# Side-chain changes in a minibinder against a HicB-like antitoxin

The target was a bacterial protein containing a HicB-like antitoxin domain.

Target sequence: MSKLLKYTVILEKGTSSYGAYVPDLPGCVAVGETKEEVLQLIQEAISFHLEDLQESGQPIPQPTSTSEIVTLSI

Starting binder sequence: SRFTKAEIDLAKAIVNIVRRLVKKGVNLTYDKLKRLLEIAFEQGSAEAFLEVIKERKKQLEPKVYKMMVEITEDYIKRVNQ

Co-folded model of the target and the binder:
Amino acid sequence: MSKLLKYTVILEKGTSSYGAYVPDLPGCVAVGETKEEVLQLIQEAISFHLEDLQESGQPIPQPTSTSEIVTLSI
Amino acid sequence: SRFTKAEIDLAKAIVNIVRRLVKKGVNLTYDKLKRLLEIAFEQGSAEAFLEVIKERKKQLEPKVYKMMVEITEDYIKRVNQ
Repeated sequence: MSKLLKYTVILEKGTSSYGAYVPDLPGCVAVGETKEEVLQLIQEAISFHLEDLQESGQPIPQPTSTSEIVTLSI
Repeated sequence: SRFTKAEIDLAKAIVNIVRRLVKKGVNLTYDKLKRLLEIAFEQGSAEAFLEVIKERKKQLEPKVYKMMVEITEDYIKRVNQ
């Protein structure tokens, strides 16, 4: 049976691209021209990163980060 | 080393991500690579990254290596000014 790991991904929207990073996986980053592309690429980057950790015998960092939206009326 | 293990490990992770994306056929233009690296530099040390890139030159396609060095050196100059 496969395990489900849920990592928080942060998107940074730019003028011509989206960047993404994973707070619980330092160095796991991606960039794409669209939101859909960057979400696909960050998922692949997470898989690459976890594979590298497993192959080197390092522990898999557990997801501990979350994100929240705070609404302000100005 | 003048860098912590965490700084070096982060730099290695970034190099591996770039290498694997290129191997998978993702076209990393200068602007895309620059954005990717600048996101990563906020997590760690651009100076440590430059050292790791140069150590791992042979793991990178020459064009990608050249762009990574140029982007990293330019970032270091801007931050130190």

Every structure and outcome described here was predicted by computation, not measured.

## Arg35 to His and Ile39 to Glu

The first mutant changed Arg35 to His and Ile39 to Glu in the binder's second helix, for a large predicted loss. Arg35 had hydrogen-bonded to the target's Ser17 and Glu12 backbone, while Ile39 had rested against target Gly19 and Tyr21. The mutant could not be placed reliably on the target. A carboxylate probably suited the site of Ile39 poorly, although the two changes were not separated.

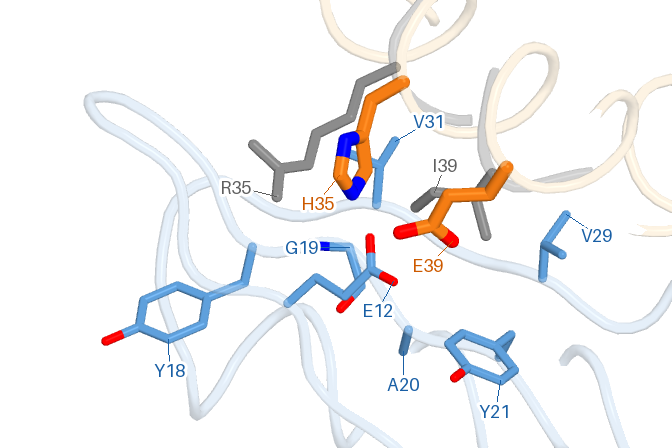
Arg35 to His and Ile39 to Glu laid onto the earlier pose, with old side chains gray, new ones orange, and target residues including Glu12, Gly19 and Tyr21 blue. Dashes in these pictures mark polar contacts in a single prediction; some don't hold up in repeat predictions, and the text doesn't count them.

## Lys32 to Phe and Arg35 to Lys

Changing Lys32 to Phe and Arg35 to Lys in the starting design was predicted to diminish binding sharply. Lys32, also in the second helix, had touched target Val31 and formed a salt bridge with Glu33. Phenylalanine cannot pair with that charge, and lysine offers fewer hydrogen-bonding options than arginine. With no dependable model of the complex, either change could have been responsible.

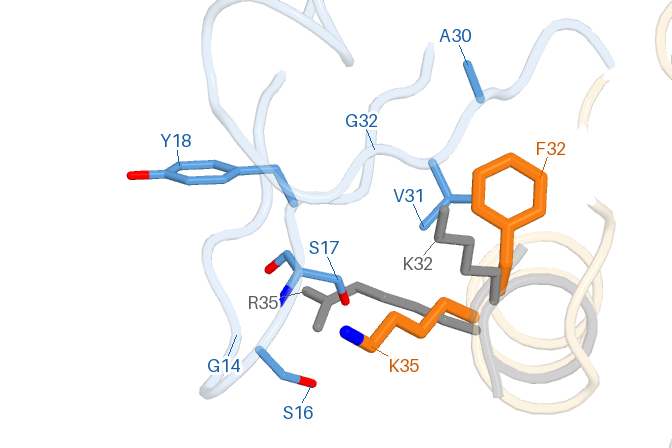
Lys32 to Phe and Arg35 to Lys superimposed on the earlier pose, near target Ser17, Tyr18 and Val31.

## Leu10 to Tyr and Arg20 to Glu

In the binder's first helix, Leu10 to Tyr with Arg20 to Glu had a strongly negative predicted effect. Leu10 had lain against target Pro26, and Arg20 had leaned on Phe48 while forming salt bridges with Glu51 and Asp52. No convincing binding arrangement emerged. Repulsion between the new glutamate and those acidic residues was a plausible cause, though the bulkier tyrosine may have contributed.

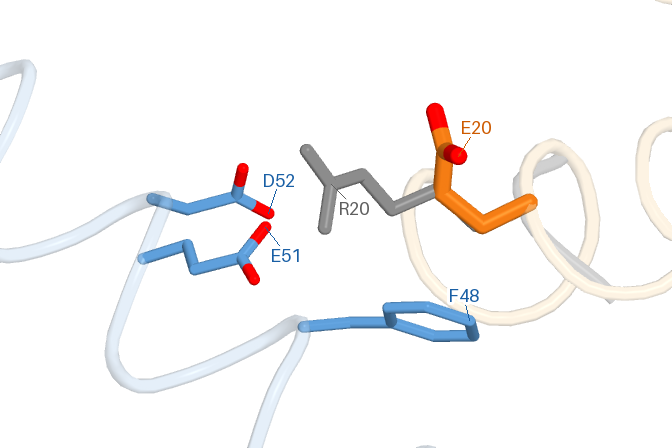
Arg20 to Glu laid onto the earlier pose, beside target Phe48, Glu51 and Asp52.

## Ile39 to Thr

The single change of Ile39 to Thr was predicted to be very harmful. Isoleucine had covered target Gly19 and Tyr21, whereas the mutant's placement was uncertain. Threonine keeps the branched shape but is shorter and carries a hydroxyl. Because glycine leaves the surface of a strand open, this spot probably needed a nonpolar side chain large enough to cover it.

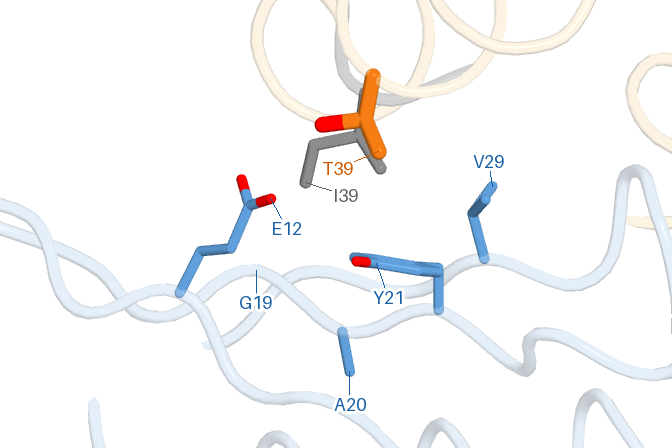
Ile39 to Thr superimposed on the earlier pose, near target Gly19, Tyr21 and Val29.

## Ala13 to Ser

A large predicted loss followed the change of Ala13 to Ser in the first helix. Alanine had only grazed target Pro26, Gly27 and His49. Serine hydrogen-bonded to His49 and the Gly27 backbone, while binder Ile14 and Ile17 gained contacts with target Val29 and Cys28, respectively. These additions did not explain the loss. Possibly, stripping water from the hydroxyl cost more than its new bonds returned.

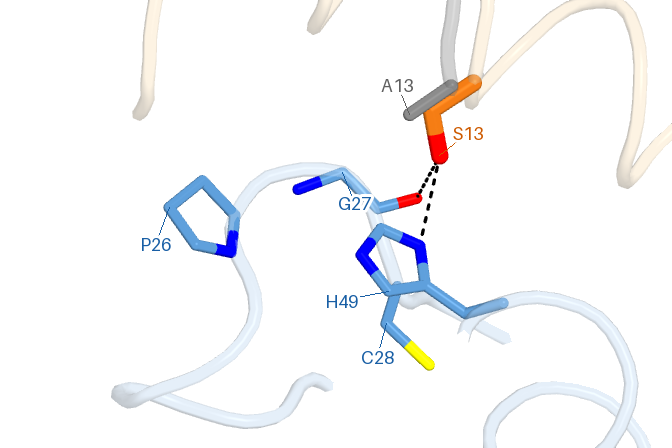
Ala13 to Ser among target Pro26, Gly27, Cys28 and His49.

## Ile14 to Phe and Leu21 to Phe

Two changes in the first helix, Ile14 to Phe and Leu21 to Phe, were together predicted to boost binding greatly. Ile14 had contacted target Gly27, and Phe14 reached Val29. Leu21 had scarcely met the target's helix, but Phe21 settled against its Leu41, Ala45 and Phe48. Binder Leu10 also picked up target Gly27, and Ile17 picked up Cys28.

The larger rings probably filled nonpolar space that the earlier side chains had left open, although neither could be credited alone. Both were carried forward in the best design so far.

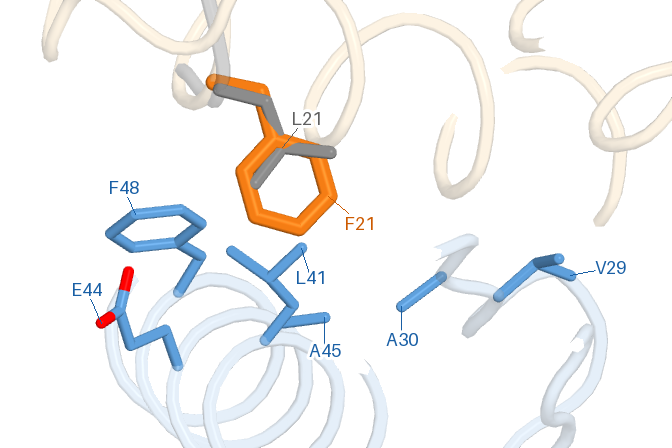
Leu21 to Phe, with target residues including Leu41, Ala45 and Phe48.

## Phe21 to Asn and Arg35 to Ile

Against this new background, the predicted effect of Phe21 to Asn with Arg35 to Ile was strongly negative. Phe21 had covered the nonpolar face of the target's helix, and Arg35 had hydrogen-bonded to target Glu12 and Ser17 while touching Tyr18 and Val31. The mutant gave no trustworthy complex. A small polar amide was probably a poor substitute for the ring, and isoleucine's side chain cannot form hydrogen bonds.

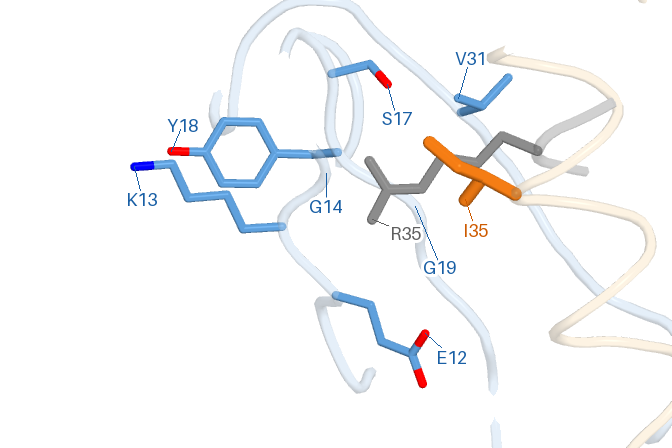
Arg35 to Ile near target Glu12, Ser17, Tyr18 and Val31.

## Leu36 to Met

Changing Leu36 to Met in the second helix brought a predicted gain. Both side chains lay against Val29, Ala30 and Val31 of a target strand, so no new partner accounted for the difference. Methionine is unbranched and more flexible, and it may have followed the same surface more closely. Met36 joined the two phenylalanines in the best design so far.

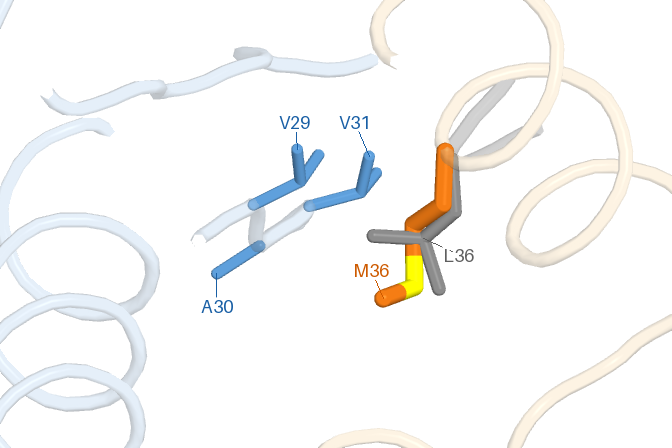
Leu36 to Met beside target Val29, Ala30 and Val31.

## Leu10 to Gln

The change of Leu10 to Gln was predicted to be harmless but offered no advantage, so leucine stayed. Leucine had touched both Pro26 and Gly27 in a target loop, and glutamine kept only Pro26. Tolerance of a polar amide suggested that this position depended little on hydrophobic burial.

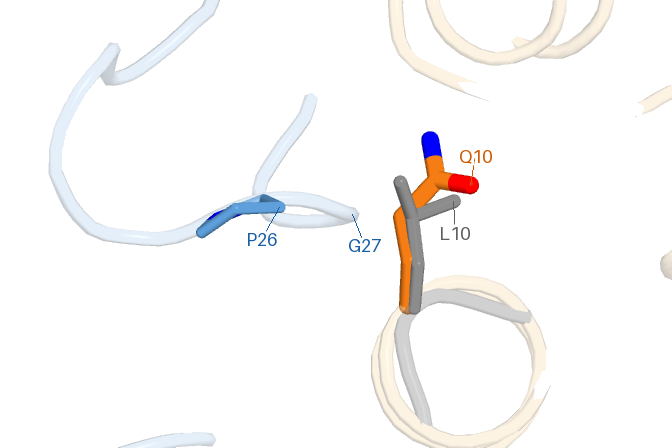
Leu10 to Gln next to target Pro26 and Gly27.

## Arg35 to Glu

Changing Arg35 to Glu had an essentially neutral predicted effect, and arginine was retained. Glutamate gave up the hydrogen bonds to the backbone of target Glu12 and Ser17, along with the Tyr18 contact. It still bonded to the Ser17 side chain and touched Val31, and it added a bond to the Gly19 backbone.

A positive charge therefore seemed unnecessary here, perhaps because one set of hydrogen bonds could replace another. The earlier paired losses could not simply be blamed on removing this arginine.

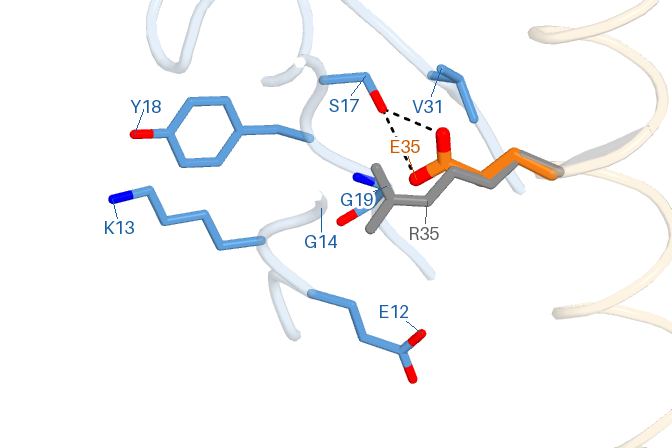
Arg35 to Glu, with target residues including Glu12, Ser17, Gly19 and Val31.

## Ile17 to Trp and Met36 to Trp

The mutant combining Ile17 to Trp with Met36 to Trp showed a large predicted loss against the best design so far. Ile17, in the first helix, had fitted against target Cys28 and Ala45, while Met36 had followed the strand from Val29 to Val31. No reliable arrangement was found for the mutant. One or both indole rings were probably too bulky for these sites.

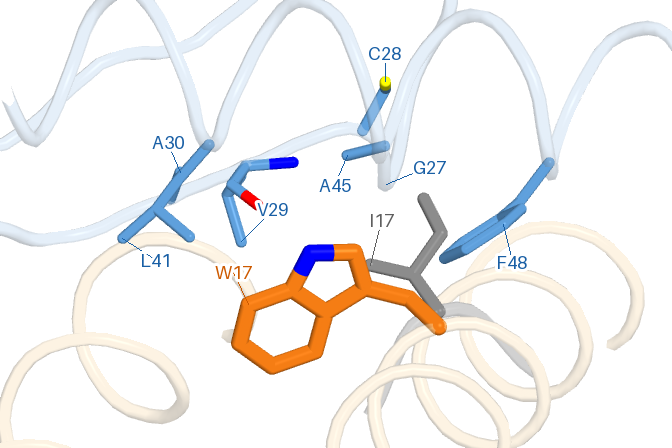
Ile17 to Trp near target Cys28, Val29, Ala45 and Phe48.

## Ile17 to Tyr

On its own, Ile17 to Tyr was predicted to diminish binding greatly. Tyrosine kept the contact with target Cys28, left Ala45, and reached Gly27, Phe48 and His49, hydrogen-bonding to the last. Elsewhere, binder Phe14 lost target Gly27, Phe21 lost Ala30, and Arg20 lost its bond to the Phe48 backbone. The larger residue apparently made its own contacts at the expense of its neighbors along the helix.

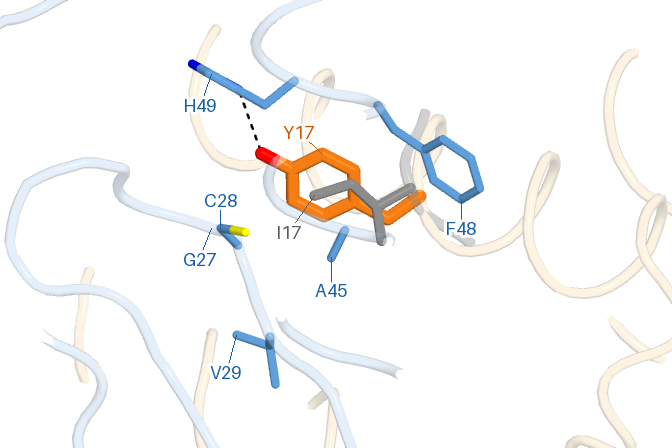
Ile17 to Tyr among target Gly27, Cys28, Ala45, Phe48 and His49.

## Leu10 to Val and Val26 to Trp

Leu10 to Val with Val26 to Trp produced no appreciable predicted gain or loss, and neither change was kept. Val10 touched target Pro26 but not Gly27. In a binder loop, Trp26 rested on target Leu41, which valine had only brushed. Other contacts shifted both ways: binder Phe21, for example, gained target Glu44 and lost Ala30. Both positions may have been permissive, or their effects may have cancelled.

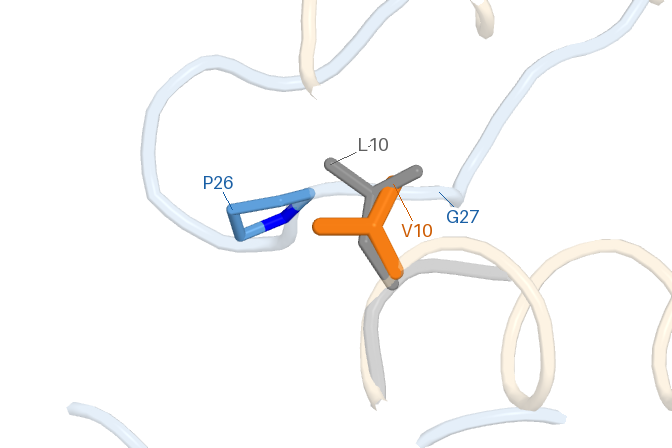
Leu10 to Val beside target Pro26 and Gly27.

## Lys24 to Ser

Shortening Lys24 to Ser in the first helix was predicted to be harmless, without improving on the best design so far. Lysine had formed a salt bridge with target Glu44 in the starting design, but by this stage it only leaned on Phe48. Serine hardly reached that ring, suggesting that the contact contributed little.

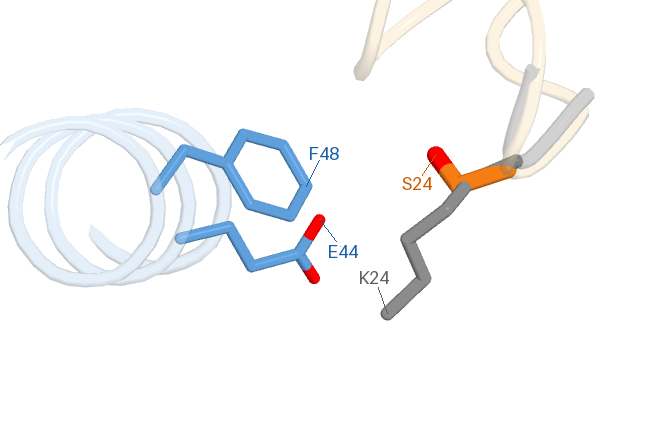
Lys24 to Ser near target Glu44 and Phe48.

## Ile17 to Tyr and Lys32 to Asn

Pairing Ile17 to Tyr with Lys32 to Asn was predicted to be highly harmful. This time tyrosine left target Cys28, lay against Val29 and Ala45, and hydrogen-bonded to the Val29 backbone. Asn32 kept target Val31 but lacked the salt bridge to Glu33. Binder Phe14 lost both Gly27 and Val29, and Arg20 again lost its backbone bond. Since tyrosine alone had caused a large predicted loss, the importance of the salt bridge remained unresolved.

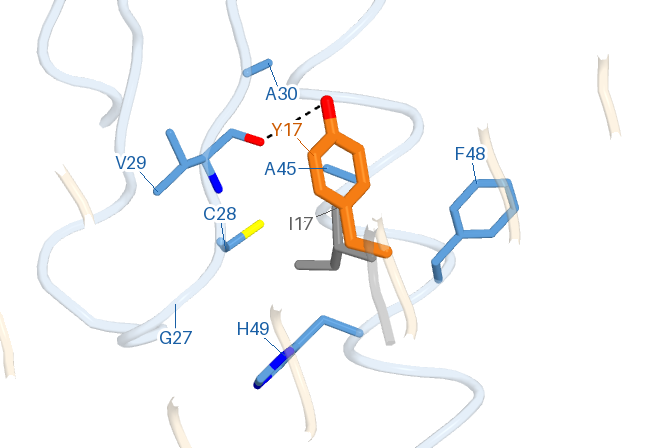
Ile17 to Tyr, with target residues including Cys28, Val29 and Ala45.

## Arg20 to Pro

The predicted effect of changing Arg20 to Pro was negative. Proline still touched target Phe48, but lost the hydrogen bond to its backbone and the salt bridges to Glu51 and Asp52. Binder Asn16 gained a bond to Asp52, while Phe14 slipped away from target Gly27. The missing charge probably mattered, although proline, which lacks a backbone amide hydrogen, may also have strained the first helix.

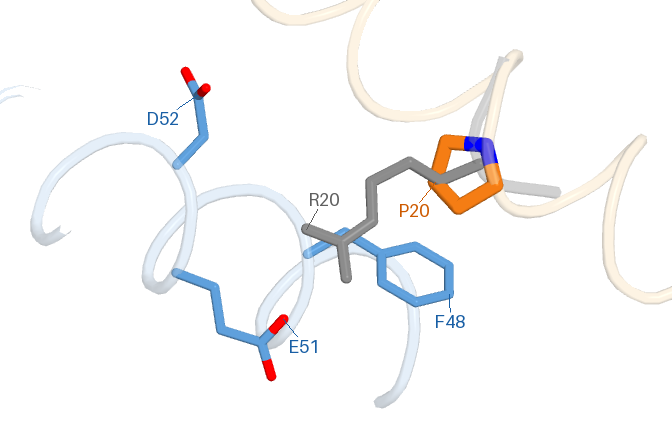
Arg20 to Pro beside target Phe48, Glu51 and Asp52.

## Ile14 to Phe, Leu21 to Phe and Leu36 to Met together

The best design overall carried Ile14 to Phe, Leu21 to Phe and Leu36 to Met. It showed a large predicted gain over the starting design, and its interface was modelled with confidence.

Final binder sequence: SRFTKAEIDLAKAFVNIVRRFVKKGVNLTYDKLKRMLEIAFEQGSAEAFLEVIKERKKQLEPKVYKMMVEITEDYIKRVNQ

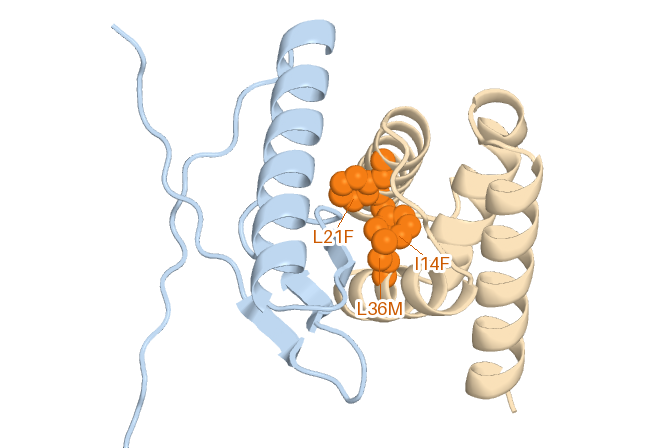
The whole final complex, with the target pale blue, the binder pale orange, and side chains that differ from the start as orange spheres.

The predictions favored a closely fitted nonpolar core spread over two binder helices. On the first, phenylalanines at 14 and 21, introduced together, covered the target's Gly27 and Val29 and its Ala30, Leu41, Ala45 and Phe48 patch, respectively. Between them, Ile17 fitted against target Cys28 and Ala45. On the second helix, flexible Met36 followed the target strand from Val29 to Val31, and Ile39 covered Gly19, Tyr21 and Val29.

Around this core, the predictions favored arginine at binder position 20, facing target Glu51 and Asp52. Position 35 accepted either arginine or glutamate, both hydrogen-bonding to target Ser17. Binder Lys32 paired with target Glu33, but was never varied alone. Positions 10 and 24, and possibly 26, allowed some freedom.

The changes to avoid, according to the predictions, were serine at 13, threonine at 39, a bulky aromatic ring at 17, and proline or probably an acid at 20. At 13 and 17, added hydrogen bonds accompanied large predicted losses, suggesting that size and nonpolar fit mattered more there than extra contacts.